User: How can a small binder cover nonpolar side chains on a helical surface while also satisfying the acids and bases around them? That is the problem posed by this site on Altered inheritance of mitochondria protein 41, a mitochondrial protein from Candida glabrata.

Target: NSTIYNNVIGTLKKDLKEAMSTKDALKKTAIKSILSTIKNNEIDAKDKSLLDEYSLHDAFTKMVAQRNDSIKEFIANKRDDLAEKDKQEIEVINKYLKELPVSSAEDLKTKATEYLKQLQESEPNLQLKQLFGKVDWDALTKDWKASQKSIRTTIVSEFKNIFKS

Starting minibinder: DDDDDDEFDNIDDDDPEEEQRINLEINLYRFLIKVRKAKKLSPEIKKYKEALIRFYLKYGFSIKEIKSFLRRLNRFLRRALR

Advisor: Burying nonpolar surface is usually favorable, but a charge taken out of water needs a partner, so shape and polarity have to match together. All structures and outcomes here are computed predictions, with no binding measurements behind them.

User: What does D1S+D5F+I22P do to the binder?

Advisor: This mutant is far inferior to the start by the score. Binder Asp1 and Asp5, in the opening loop, have no stable target partners, while Ile22 in the first helix rests against target Lys85. The mutant cannot be placed reliably on the target. Proline may disrupt the helix, though it is not tested alone.

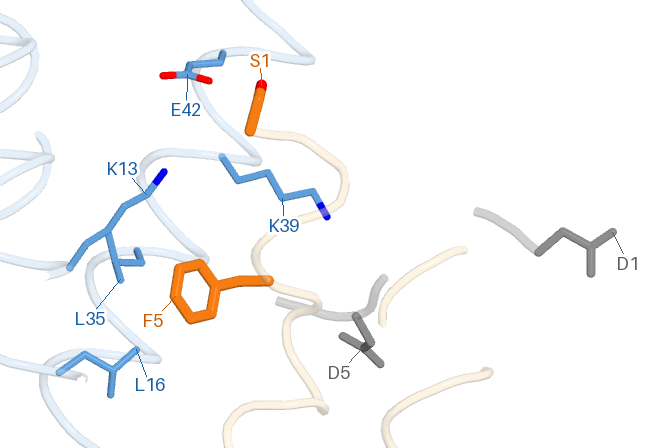
D5F and D1S near target Leu35, Lys39 and Glu42, with the old binder overlaid on the new pose, old side chains gray, new ones orange and target residues blue. Throughout, dashed lines are the polar contacts of just the one model drawn; only those that persist from model to model count as bonds in the text.

User: And N23W+R36Y+K37H?

Advisor: The modelled interface deteriorates sharply. In the start, binder Asn23 hydrogen-bonds to target Thr29, while Arg36 and Lys37 form salt bridges with target Glu73 and Asp69. No dependable arrangement emerges afterward. Lost charge pairing or the bulk of tryptophan could be responsible.

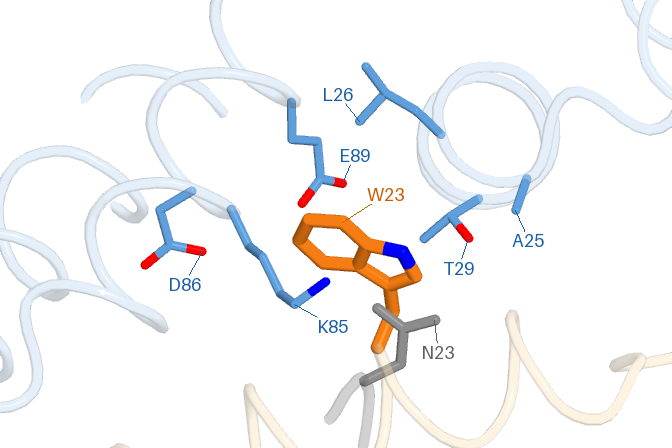
N23W with target Ala25, Thr29 and Lys85.

User: What about R54N?

Advisor: It is predicted to be harmless but no help, so the start stays. Neither arginine nor asparagine at this position in the binder's second helix keeps a contact with the target.

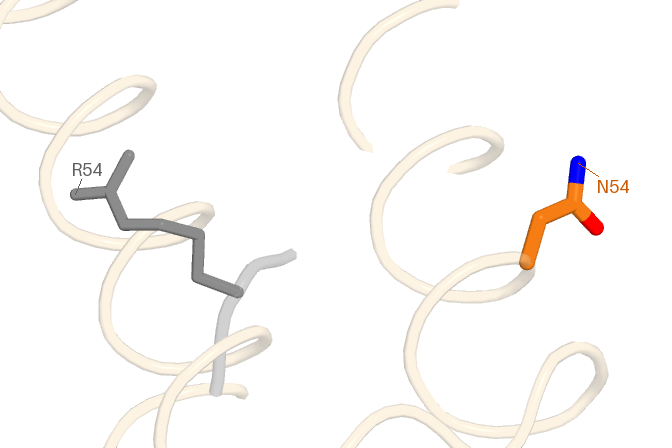
R54N, with the old binder overlaid on the new pose and no target residue close enough to draw.

User: How does D6L+D9S+E19D fare?

Advisor: It is level with the start by the score and is not kept. Binder Leu6 trades a hydrogen bond to target Asn40 for packing against Lys39 and Asn40, plus a backbone hydrogen bond to Ser36. Binder position 9 loses its hydrogen bond to target Ser36, and the shorter Asp19 loses target Ala25 and the Lys85 salt bridge. Gains and losses may cancel.

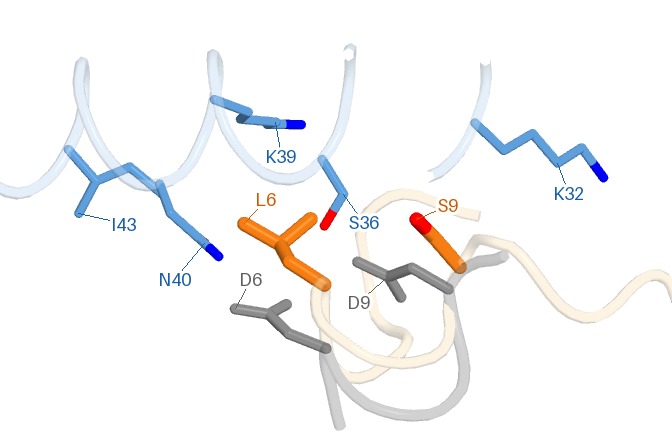
D6L and D9S with target Lys32, Ser36, Lys39 and Asn40.

User: What of D6S alone?

Advisor: The modelled interface is about as good as before, and the start stays. Binder Ser6 only grazes target Ser36, suggesting that the lost hydrogen bond to target Asn40 is dispensable.

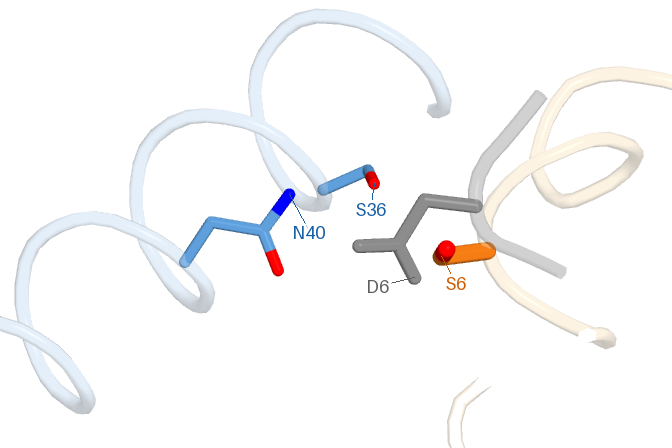
D6S with target Ser36 and Asn40.

User: What happens with R30H?

Advisor: The replacement is predicted to be neutral and is not adopted. Arg30, in the binder's first helix, pairs with target Asp86 and Glu89 but lies against the similarly charged Arg67. Histidine instead hydrogen-bonds to target Ser70 and Asp86 and packs against Gln66 and Arg67. Less repulsion and new hydrogen bonds may offset the lost salt bridges.

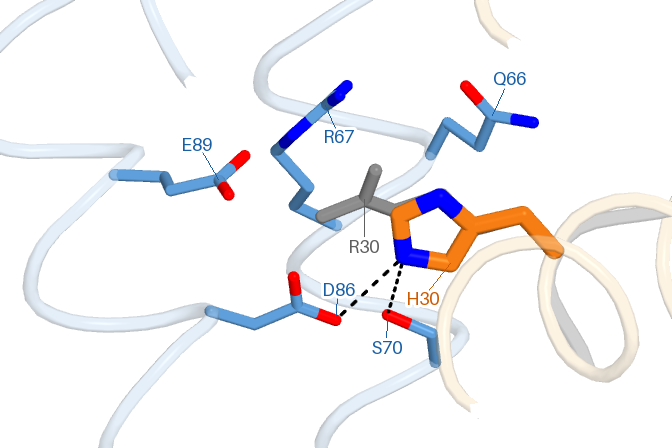
R30H among target Gln66, Arg67, Ser70, Asp86 and Glu89.

User: And D9E+N10L+I22P?

Advisor: This mutant is predicted to be very harmful, and its position on the target is uncertain. In the start, binder Asp9 and Asn10 hydrogen-bond to target Ser36 and Ser33, respectively, which a leucine side chain cannot do. Both mutants containing Pro22 fare badly, pointing toward helix disruption without proving it.

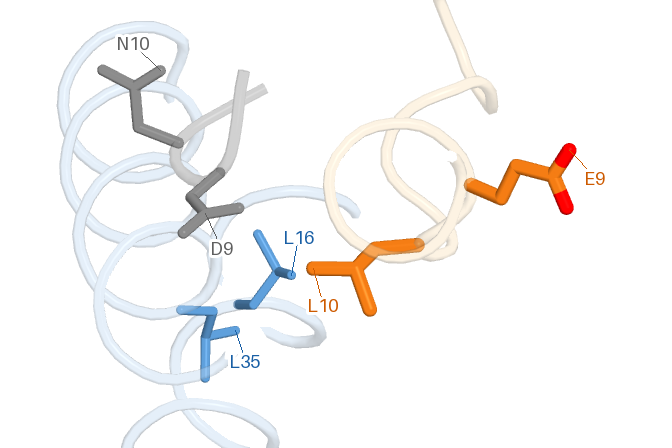
N10L and D9E near target Leu16 and Leu35, with the old binder overlaid on the new pose.

User: How about D6A?

Advisor: It roughly ties with the start by the score and is set aside. Binder Ala6 gives up the bond to target Asn40 and makes a backbone hydrogen bond to Ser36. This loop position appears to accept quite different side chains.

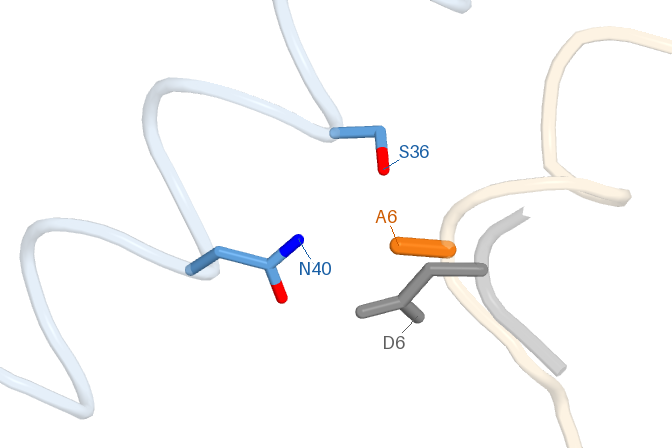
D6A with target Ser36 and Asn40.

User: What does D1S+D5F+Y48K do?

Advisor: The modelled interface improves, making this the best design so far. Binder Phe5 lies against target Ser36, where aspartate had no lasting partner. Position 1 and second-helix position 48 remain out of contact. Elsewhere, binder Asn23, Tyr29 and Arg82 gain contacts with target Lys85, Glu73 and Asp44, respectively. No single replacement can take the credit, but seeing D1S+D5F tolerated here strengthens the case against I22P.

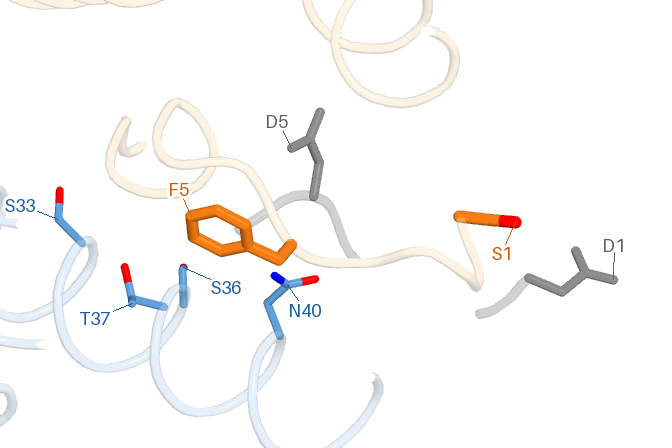
D5F and D1S near target Ser33, Ser36 and Asn40, with the old binder overlaid on the new pose.

User: On that background, what about F5E+I26L+L32K?

Advisor: It is predicted to be harmless, with no gain to carry forward. Binder Leu26 fits against target Phe74, Leu82 and Lys85 as isoleucine does, preserving the nonpolar contact. Binder Glu5 gives up packing on target Ser36 and just brushes Lys39, while position 32 loses a faint contact with target Glu73. Phe5 therefore seems not to be essential to the binder.

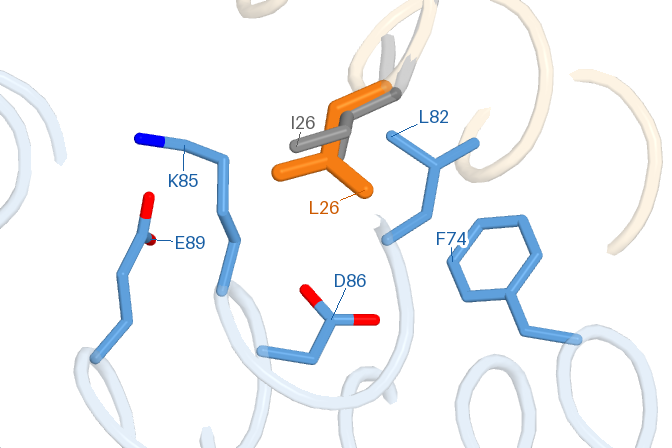
I26L with target Phe74, Leu82 and Lys85.

User: And E19Y+I26D+Y29Q?

Advisor: By the score, it is far inferior to the best design so far. Beforehand, binder Glu19 only skims target Ala25 and Lys85, whereas Ile26 and Tyr29 both cover target Phe74. The mutant has no trustworthy placement. A plausible cause is putting a charge and a polar amide against a nonpolar patch, though the three effects cannot be separated.

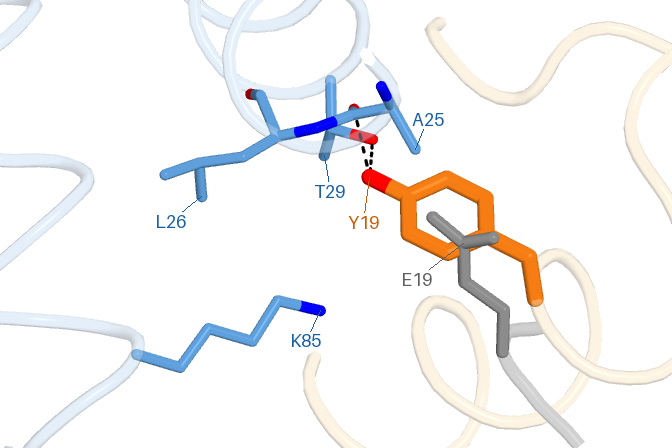
E19Y with target Ala25, Thr29 and Lys85.

User: What follows from D2I+I33R+K37S?

Advisor: The modelled interface deteriorates greatly, leaving no reliable docking. Binder Asp2 has no regular partner, but Ile33 sits against target Asp69, Ser70 and Glu73, and Lys37 pairs with that same Asp69. Arginine may be too large despite the nearby acids, and serine cannot keep the salt bridge.

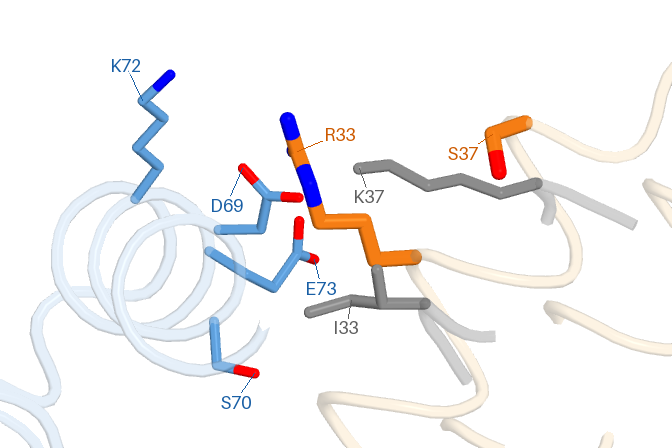
I33R and K37S with target Asp69, Ser70 and Glu73.

User: What about Y59F?

Advisor: It is about equal by the score and is not retained. This binder loop residue makes no consistent target contact with or without its hydroxyl.

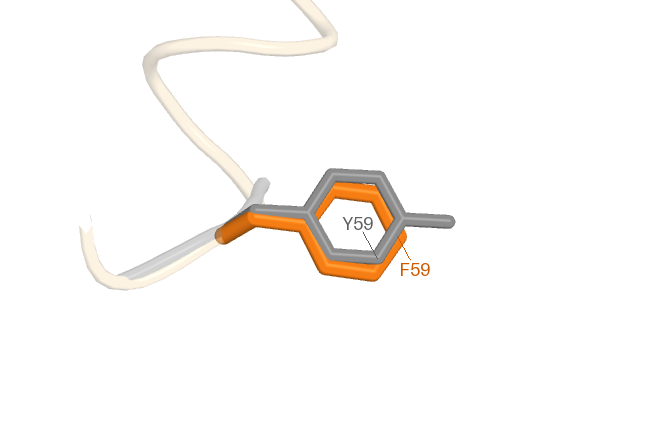
Y59F, with no target residue close enough to draw.

User: How does I22S fare?

Advisor: It is predicted to be slightly helpful and gives the best design so far. Binder Ile22 by now only brushes target Leu82 and Lys85, whereas serine hydrogen-bonds to that lysine. A small polar group may suit this spot, and unlike proline it keeps the backbone NH that a helix uses.

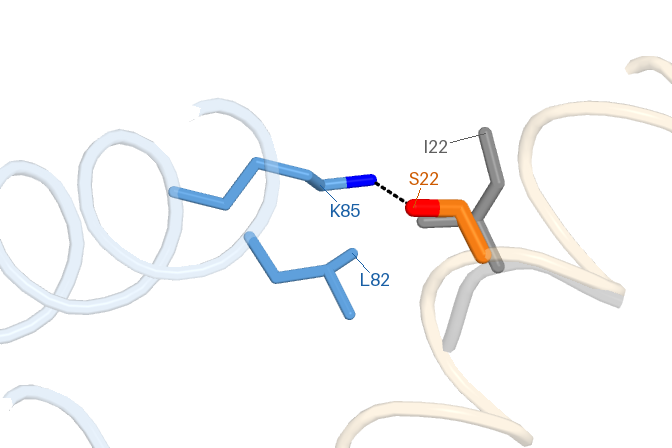
I22S with target Leu82 and Lys85.

User: And adding D9E+L32K+R54N?

Advisor: This mutant is superior by the score and is kept. Binder position 9 loses faint contacts with target Lys32 and Ser36, binder position 32 still grazes target Glu73, and position 54 stays out of contact. The binder's loop shifts its contacts: Asp6 and Glu7 hydrogen-bond to target Asn40 and Ser33, while Asn10 leaves target Thr29 and Ser33 and gains a backbone hydrogen bond to target Lys32. The replaced residues' own contacts do not explain the gain.

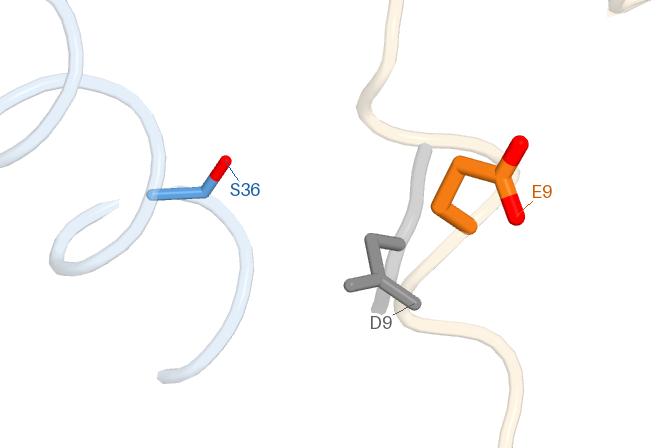
D9E with target Ser36.

User: Which design is best overall?

Advisor: The one carrying D1S+D5F+D9E+I22S+L32K+Y48K+R54N. It is far superior to the start by the score, and its interface is predicted with moderate confidence.

Its sequence: SDDDFDEFENIDDDDPEEEQRSNLEINLYRFKIKVRKAKKLSPEIKKKKEALINFYLKYGFSIKEIKSFLRRLNRFLRRALR

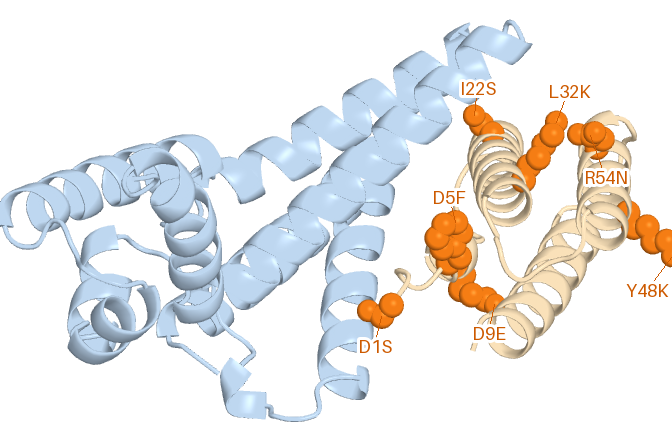
The whole final complex, with the target pale blue, the binder pale orange and side chains that differ from the start as orange spheres.

User: What does this target want from a binder?

Advisor: The predictions favor a helix with a nonpolar center and matched charges around it. Binder Ile26 and Tyr29 cover target Phe74 and Leu82, with leucine also tolerated at 26, and binder Ile33 lies against target Ser70 and Glu73. Basic binder residues Arg36 and Lys37 meet target Glu73 and Asp69, while acidic Glu19 and Glu25 meet target Lys85 and Arg79. Binder position 30 can reach target Asp86 with arginine or histidine, and position 22 slightly prefers serine to isoleucine, although its hydrogen bond gives way to packing in the final model.

In the binder's loop, Asp12 and Asp15 pair with target Lys28, Glu7 pairs with target Arg67, and position 6 is permissive. The warnings all come from combined replacements, but the predictions favor avoiding proline in the first helix, polar or charged replacements at 26, 29 and 33, and the loss of positive charge at 36 and 37 alongside added bulk at 23.